# Mutations in a nanobody designed against a Sphingomonas short chain dehydrogenase-like protein

The target was a short chain dehydrogenase-like proteobacteria domain-containing protein from Sphingomonas, and the sequence used may represent a single domain. The modelled site combined a helical face with a neighbouring strand and flanking loop residues.

Target sequence: MRLILSERDDIAACVRDARARLGTDDSLVVVIRESSDSLFAARARALIAPLAIEAAPLTRINAVLSHNGARAADVEAAISYLETALSTTGQIVEIR

Starting nanobody (VHH) sequence: QVQLVESGGGLVQAGASLRLSCAASGSSVGRPFALMGWYRQAPGKQRELVAAILIGAGNTNYADSVKGRFTISRDRAKNMVYLQMNSLKPEDTAVYYCNFRDLLSRDGEESWGQGTQVTVSS

Co-folded model of the target and the binder:
């Protein structure tokens, strides 16, 4: 499952709500776009590891942070990798 | 530094097939986040993604306009990436460029091939 967040979202609440909808899926990739709100980006970076610990071992939670100017192909490749990387959780891949 | 050489372009009629090849050489091409792929540029248009593959993991991505017709693949032993182009249309006419990018490189390590022309006549 892919969860796209905006700067107005409560990150932890949205992630926990998405986990409740996963069904039999064991992977959640949080997609975070760079925003002018530096506090949102800092919170997003800080929350992925604790949320992944909370979800382990049943669910892997990883994130892609897409910086301004990042190519869609590069972002998609990172998301696709994290969706299939069975030993990877709590990681943030930053695409510039 | 990775160097890229494309081959396999040409002139074909609509409905035909072509296979593009990209040979990669240089330092390390086996990195887990090494992304290779094909972009194309028609006259007067911007360069656009066609297909990409993670060399290590094998994950693929395609532009919507080519899904079901084009297939990207790799030969890791030969450091080759291939684009099989089936059911070619005049709209596929472009210069096709091979691209390499290390997604984890903070220095933006990226390489482009010289381009190979594909022309599809009606």
């Amino acid at each position: 499952m892919r969860l796209i967040l905006s700067e107005r979202d409560d990150i932890a609440a949205c992630v926990r709500d998405a986990r409740a909808r996963l069904g039999t899926d064991d992977s959640l990739v949080v997609v975070i776009r760079e925003s002018s709100d530096s506090l949102f980006a800092a919170r997003a970076r800080a929350l992925i590891a604790p949320l992944a610990i909370e979800a382990a071992p049943l669910t892997r939670i990883n994130a892609v942070l897409s910086h301004n100017g990042a190519r869609a192909a590069d972002v998609e490749a990172a998301i696709s990798y994290l969706e299939t990387a069975l030993s990877t959780t709590g990681q943030i891949v930053e695409i510039r | 530094q990775v160097q890229l050489v494309e081959s396999g372009g040409g002139l074909v009629q609509a409905g035909a097939s072509l296979r593009l090849s990209c040979a990669a050489s240089g330092s390390s091409v086996g990195r887990p986040f090494a992304l290779m792929g094909w972009y194309r540029q028609a006259p007067g248009k911007q360069r656009e993604l066609v297909a990409a593959i993670l060399i290590g993991a094998g994950n693929t991505n395609y532009a919507d306009s080519v899904k079901g017709r084009f297939t990207i693949s790799r030969d890791r032993a030969k450091n080759m990436v291939y684009l099989q182009m089936n059911s070619l249309k005049p709209e596929d006419t472009a210069v096709y460029y091979c691209n390499f990018r290390d997604l984890l490189s903070r220095d933006g390590e990226e390489s482009w091939g010289q381009g190979t022309q594909v022309t599809v006549s009606s």

On the target, the helical face comprised Ala73, Asp74, Glu76, Ala77, Ala78, Ser80, Tyr81 and Thr84. The strand supplied Val93, Glu94 and Ile95, and loops supplied Arg71 and Arg96. All structures and binding effects were computed rather than measured, and the predictions may be mistaken.

Numbering ran sequentially along each chain, not by an antibody scheme. Below, residues belong to the nanobody unless identified as the target's. Each mutant was made from, and compared with, the current lead. This was initially the starting nanobody, which could not be placed reliably on the target.

1. Changing phenylalanine 33 to isoleucine and leucine 35 to lysine in CDR1, with arginine 106 to glycine in CDR3, gave a poorer predicted binder. The mutations removed an aromatic ring, put a charge in place of a hydrophobic side chain and made CDR3 less basic. Neither parent nor mutant had a dependable pose, so contacts could not explain the difference. The starting nanobody remained the current lead.

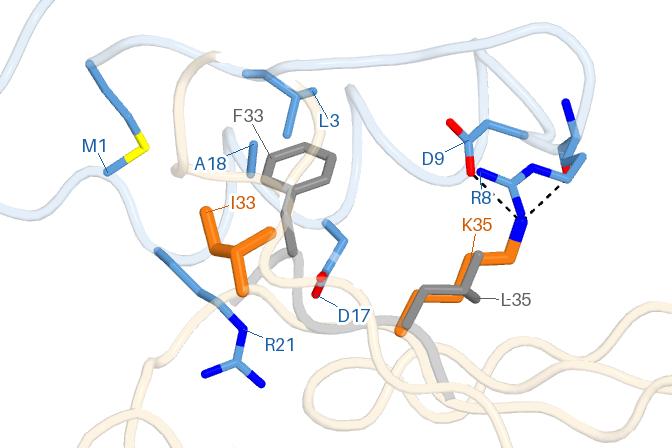
Phenylalanine 33 to isoleucine and leucine 35 to lysine, with the old binder laid onto the new pose, showing old side chains in gray, new ones in orange and target residues, including Arg8, Asp9, Asp17 and Arg21, in blue. The close-ups each come from a single predicted structure, whose polar contacts are dashed; a bond that most other predictions lack is treated as absent in the text.

2. Mutation of leucine 103 to isoleucine in CDR3 was predicted to strengthen binding. The nanobody now adopted a defined pose, with Ile103 resting against target Asp74 on the helix and target Ile95 on the strand. Leucine and isoleucine are hydrophobic isomers, so the gain probably came from shape: branching nearer the backbone may have suited the space between helix and strand. This mutant became the current lead.

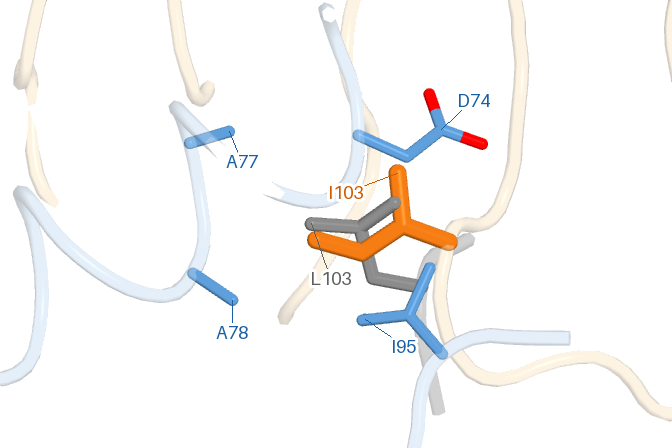
Leucine 103 to isoleucine, with target Asp74, Ala77, Ala78 and Ile95.

3. With arginine 101 to tyrosine and arginine 106 to aspartate, both in CDR3, predicted affinity fell sharply. Arg101 had formed a salt bridge with target Asp74 while also lying against the similarly charged target Arg71, and Arg106 had rested against target Arg96. The mutant had no reliable pose. Aspartate should in principle suit a neighbouring arginine, which made the lost salt bridge the likelier cause, although the mutations were not separated. Neither was kept.

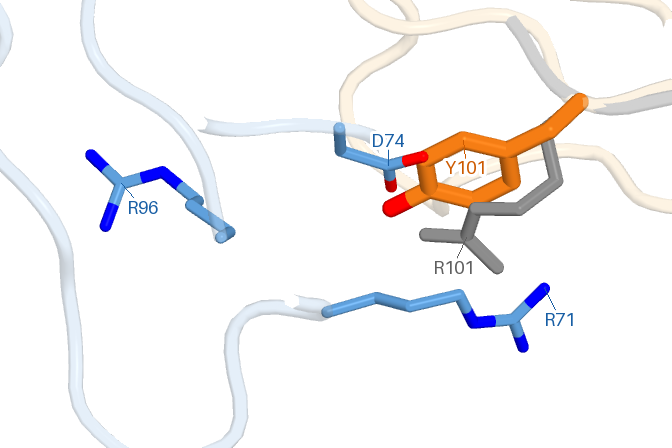
Arginine 101 to tyrosine, laid onto the earlier design's pose, with target Arg71, Asp74 and Arg96.

4. The single mutation of arginine 101 to glutamate ranked worse than the current lead. The nanobody moved to a different pose, in which Glu101 formed a salt bridge with target Arg43. At the original site, an acid could have complemented target Arg71 but would have faced target Asp74. The result suggested that pairing with that aspartate mattered more than avoiding the nearby positive charge, and Arg101 was retained.

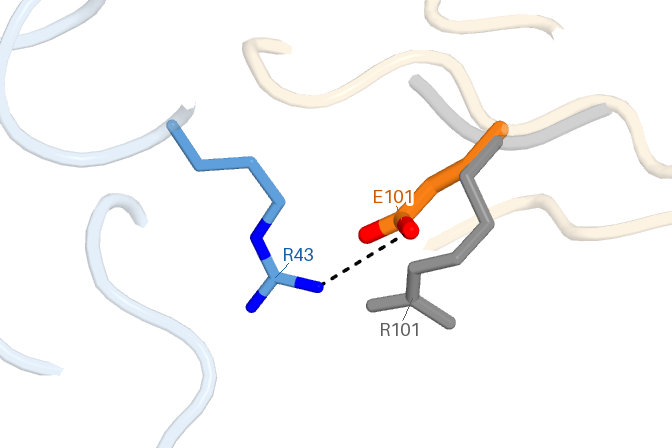
Arginine 101 to glutamate, with the old binder laid onto the new pose and target Arg43 shown.

5. Combining leucine 35 to alanine, asparagine 59 to lysine in CDR2 and isoleucine 103 to phenylalanine was predicted to weaken binding greatly. Leu35 had covered target Ala77, Asn59 had hydrogen-bonded to target Ser80 and Thr84, and Ile103 had spanned helix and strand. Contacts in every CDR were thus altered at once, and no credible pose remained. A shortened side chain, a long charged one or a bulky ring could each have been responsible, and all were discarded.

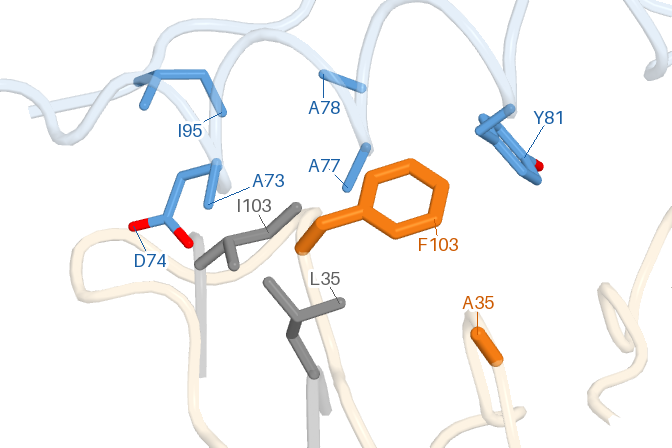
Isoleucine 103 to phenylalanine and leucine 35 to alanine, with target residues including Ala73, Asp74, Ala77 and Ile95.

6. A mutant carrying leucine 35 to arginine, asparagine 59 to glycine and isoleucine 103 to leucine ranked far worse. It could not be positioned with confidence and was set aside. Arginine brought a charge where leucine had met the methyl group of target Ala77, glycine lacked a side chain for bonding to target Ser80 and Thr84, and Leu103 reversed the earlier favorable mutation. Their individual shares were unresolved.

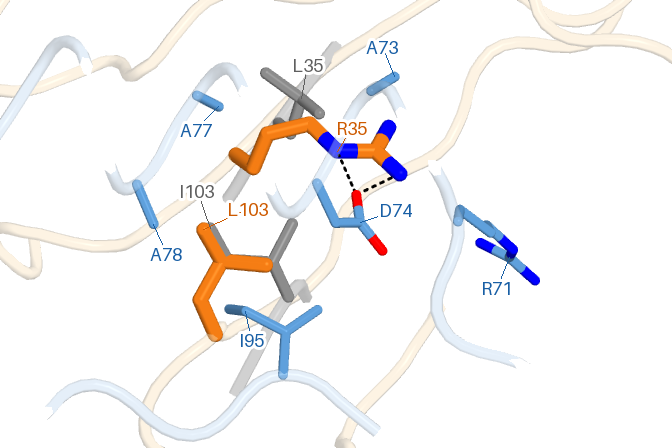
Isoleucine 103 to leucine and leucine 35 to arginine, with target residues including Arg71, Asp74, Ala77 and Ile95.

7. After mutation of alanine 57 to leucine and asparagine 59 to tyrosine in CDR2, and asparagine 99 to aspartate in CDR3, the modelled interface deteriorated severely. Ala57 had sat against target Tyr81, near the hydrogen bonds of Asn59, whereas Asn99 had only grazed target Arg71. The mutant's placement was uncertain. The larger CDR2 side chains may have crowded the helix, outweighing any attraction between Asp99 and target Arg71. The current lead was unchanged.

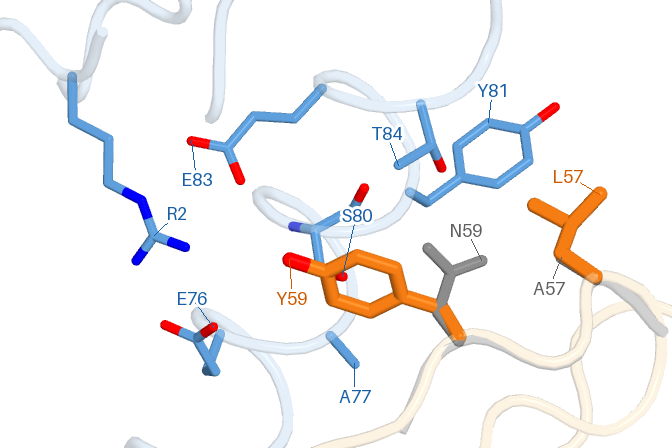
Asparagine 59 to tyrosine and alanine 57 to leucine, laid onto the earlier design's pose, with target residues including Ser80, Tyr81 and Thr84.

8. Changing only asparagine 59 to leucine produced a much poorer predicted binder. Asn59 had hydrogen-bonded to the backbone of target Ser80 and to the hydroxyls of target Ser80 and Thr84. Leucine is similar in size, but its side chain cannot form such bonds, and the defined pose disappeared. This isolated mutation pointed to the polar amide as an anchor, and Asn59 was kept.

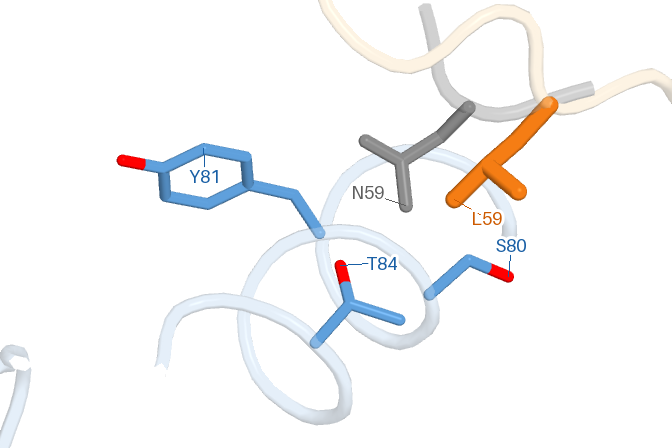
Asparagine 59 to leucine, with target Ser80, Tyr81 and Thr84.

9. Mutating leucine 54 to phenylalanine in CDR2, with arginine 101 to methionine and glutamate 110 to arginine in CDR3, made predicted affinity fall steeply. Leu54 had contacted target Ala77, while Arg101 and Glu110 had formed salt bridges with target Asp74 and Arg71, respectively. No trustworthy pose was obtained. Neutralizing one charge and reversing the other plausibly destroyed this complementary arrangement, though the larger ring could also have contributed. The mutant was dropped.

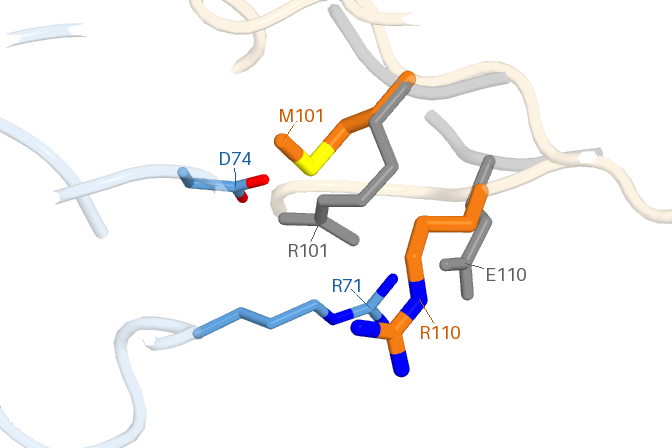
Arginine 101 to methionine and glutamate 110 to arginine, laid onto the earlier design's pose, with target Arg71 and Asp74.

10. Mutation of leucine 104 to proline in CDR3 ranked far worse. Leu104 had only brushed target Val93, Glu94 and Ile95, yet the mutant lacked a settled pose. Such light contacts hardly explained the loss. Proline restricts the backbone and removes its amide hydrogen, so it may have distorted the loop that presented Ile103. Leu104 stayed.

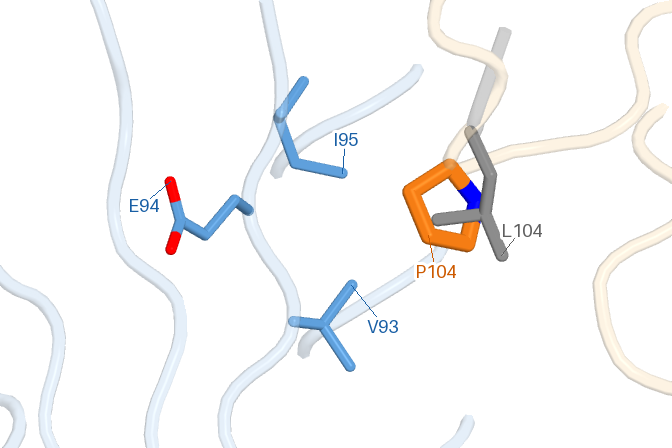
Leucine 104 to proline, with target Val93, Glu94 and Ile95.

11. With glycine 30 to tyrosine in CDR1, glycine 56 to arginine in CDR2 and arginine 106 to proline in CDR3, predicted affinity rose. None of the new residues touched the target consistently, but the close approach of Arg106 to target Arg96 was gone. Relief of that repulsion, or stiffer loops, could have helped. No single mutation could be credited, particularly as Arg106 had also been replaced in the poorer combinations of mutants 1 and 3. All three mutations entered the current lead.

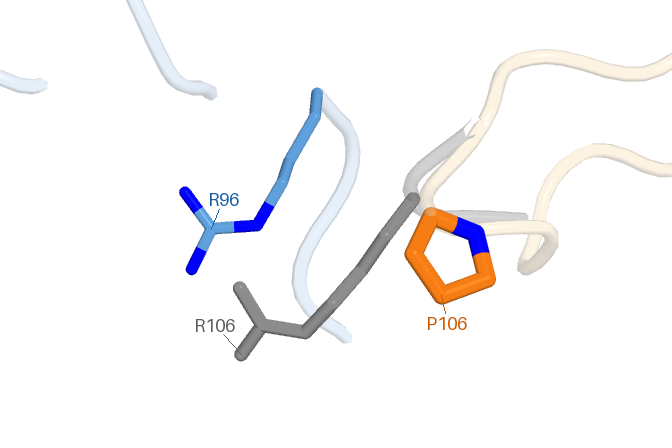
Arginine 106 to proline, with target Arg96.

12. The combination of asparagine 59 to serine, isoleucine 103 to leucine and leucine 104 to alanine was predicted to weaken binding markedly. The nanobody no longer had a clear position on the target. Serine, although polar, may have been too short to reach both target Ser80 and Thr84, while the CDR3 mutations reshaped and reduced the hydrophobic surface facing target Ile95. These effects could not be disentangled, and none of the mutations was adopted.

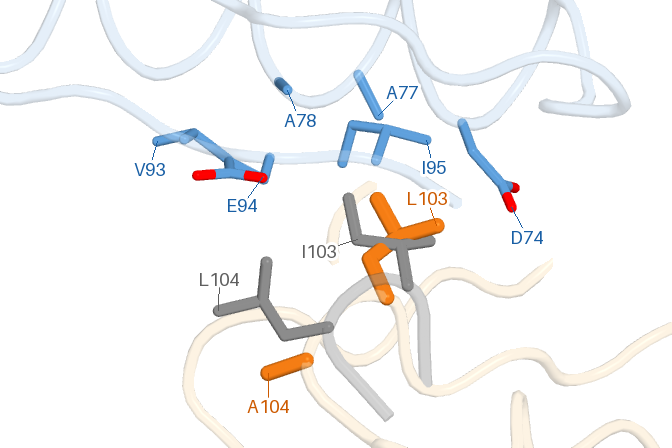
Isoleucine 103 to leucine and leucine 104 to alanine, laid onto the earlier design's pose, with target residues including Asp74, Val93, Glu94 and Ile95.

13. On mutation of leucine 35 to glycine alone, the modelled interface deteriorated greatly. Leu35 had lain against target Ala77, whereas Gly35 made no lasting contact. Because alanine projects little from a helix, the nanobody probably had to supply the hydrophobic bulk that filled this part of the interface. Leu35 was retained.

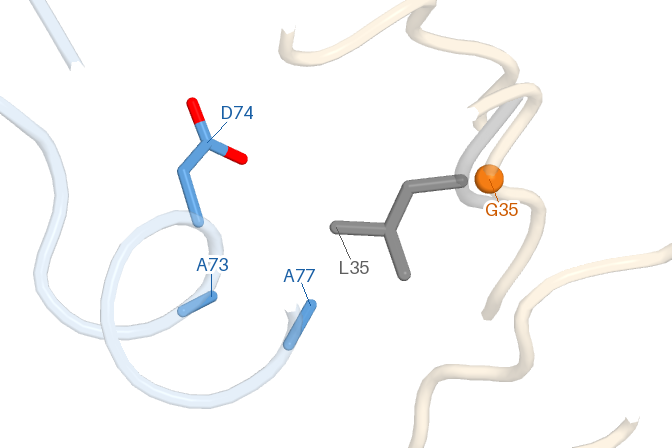
Leucine 35 to glycine, with target Ala73, Asp74 and Ala77.

14. Changing arginine 101 to glutamine, isoleucine 103 to asparagine and leucine 104 to lysine yielded a far poorer predicted binder. Glutamine lacked the charge that had paired with target Asp74, and polar side chains replaced the hydrophobic ones near target Ile95. Either loss might have explained why no reliable pose emerged. The current lead stood.

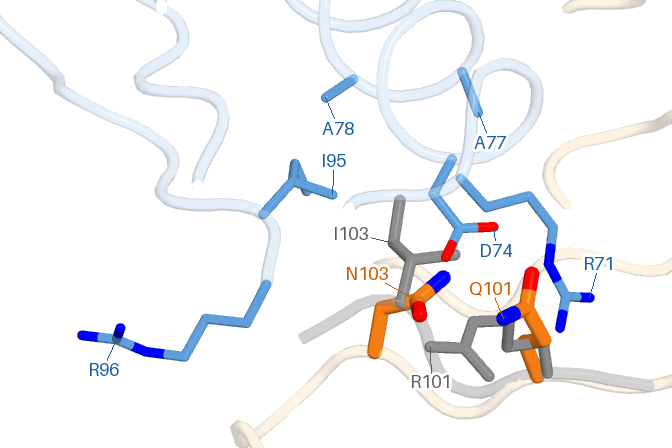
Isoleucine 103 to asparagine and arginine 101 to glutamine, laid onto the earlier design's pose, with target residues including Arg71, Asp74 and Ile95.

15. A mutant carrying valine 29 to isoleucine and alanine 34 to isoleucine, both in CDR1, ranked better. Neither position made persistent contact with the target before or after, but neighbouring Leu35 now reached target Ala73 as well as Ala77. The added bulk may have adjusted packing within CDR1 and so improved the presentation of Leu35. Both mutations were carried forward, their separate effects unknown.

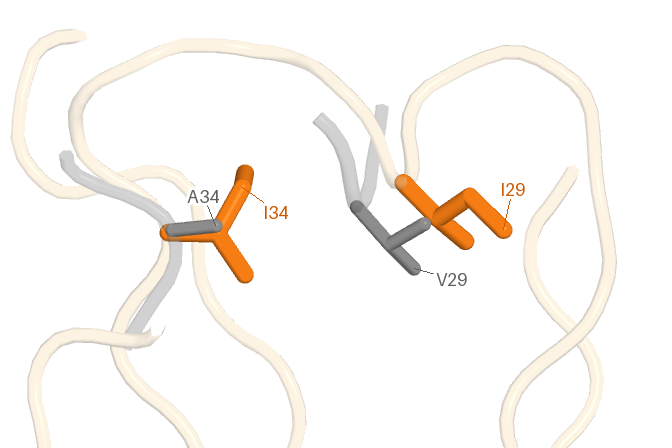
Valine 29 to isoleucine and alanine 34 to isoleucine, with no target residue close enough to be drawn.

16. With tyrosine 30 to glycine, alanine 57 to glycine and isoleucine 103 to leucine, predicted affinity fell substantially. Position 30 stayed clear of the target, Gly57 lost the contact with target Tyr81, and Leu103 touched target Asp74 but no longer Ile95. Packing shifted elsewhere: Phe33 met target Val93, Leu35 exchanged target Ala73 for Asp74, and Tyr39 replaced Arg101 against target Arg71. The new contacts evidently did not compensate. The pattern was consistent with isoleucine reaching the strand better than leucine, although the glycines may have shared responsibility. The mutant was not kept.

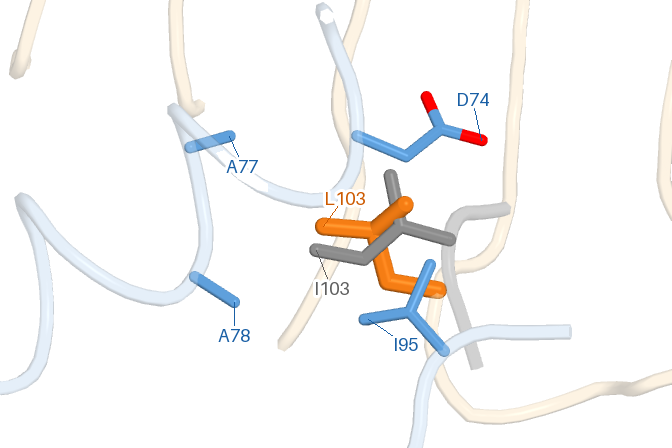
Isoleucine 103 to leucine, with target Asp74, Ala77, Ala78 and Ile95.

17. Pairing leucine 54 to phenylalanine with asparagine 59 to serine ranked far worse. Leu54 had rested on target Ala77 and Asn59 had bonded to target Ser80 and Thr84, but the mutant had no well-defined pose. The ring may have fitted poorly against the helix, or serine may have failed to maintain the hydrogen bonds. Neither mutation was tested alone, and both were discarded.

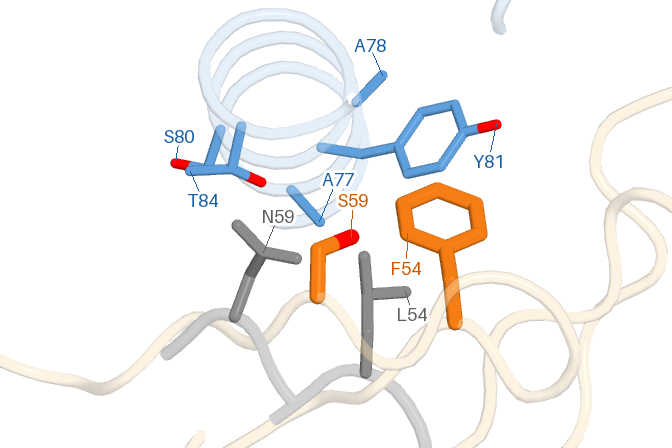
Asparagine 59 to serine and leucine 54 to phenylalanine, with target residues including Ala77, Ser80 and Thr84.

18. Mutation of leucine 104 to phenylalanine was predicted to weaken binding. Phe104 pressed against target Val93 and Ile95, which leucine had only skimmed, but Ile103 lost its own contact with target Ile95. The ring appeared to have gained its contacts at the expense of a more useful one, and Leu104 was retained.

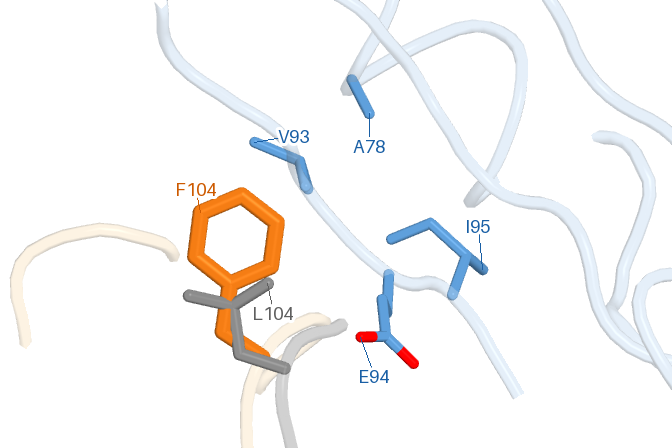
Leucine 104 to phenylalanine, with target Ala78, Val93, Glu94 and Ile95.

The best design overall was mutant 15, which differed from the start in carrying Ile29, Tyr30, Ile34, Arg56, Ile103 and Pro106. It ranked far better than the starting nanobody, and its interface was predicted with moderate confidence.

Final nanobody sequence: QVQLVESGGGLVQAGASLRLSCAASGSSIYRPFILMGWYRQAPGKQRELVAAILIRAGNTNYADSVKGRFTISRDRAKNMVYLQMNSLKPEDTAVYYCNFRDILSPDGEESWGQGTQVTVSS

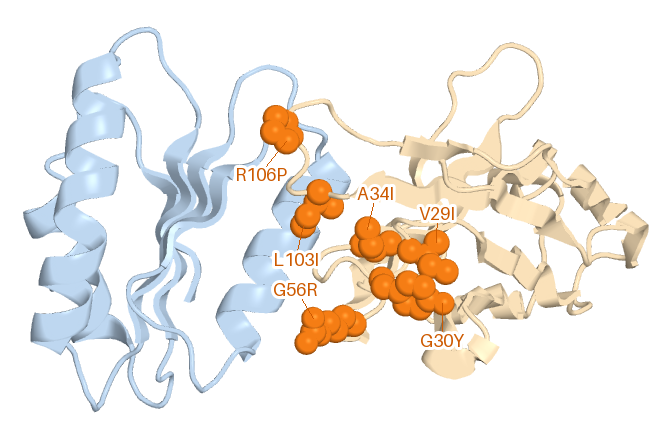
The whole final complex, with the target in pale blue, the nanobody in pale orange and side chains that differ from the start as orange spheres.

Taken together, the predictions favored a binder that covered the target's alanine-rich helical face with aliphatic side chains and matched the polar groups at either end. Leu35, Leu54 and framework Leu49 covered the patch formed by target Ala73 and Ala77, Phe33 and Ala57 met target Tyr81, and Asn61 lay against target Glu76. At one end, Asn59 hydrogen-bonded to target Ser80 and Thr84. At the other, Arg101 paired with target Asp74, while Glu110 formed a salt bridge and Asn99 a hydrogen bond with target Arg71. Ile103 linked the helix to target Ile95.

Single mutations gave the clearest support for hydrophobic bulk at nanobody position 35, a hydrogen-bonding amide at 59, a positive charge at 101 and β-branched isoleucine at 103. Combined mutations suggested, less firmly, benefits from bulkier CDR1 residues away from the interface and from keeping positive charge away from target Arg96. The predictions disfavored stripping the side chain from position 35, making 59 nonpolar, reversing the charge at 101, and placing proline or a competing aromatic ring at 104.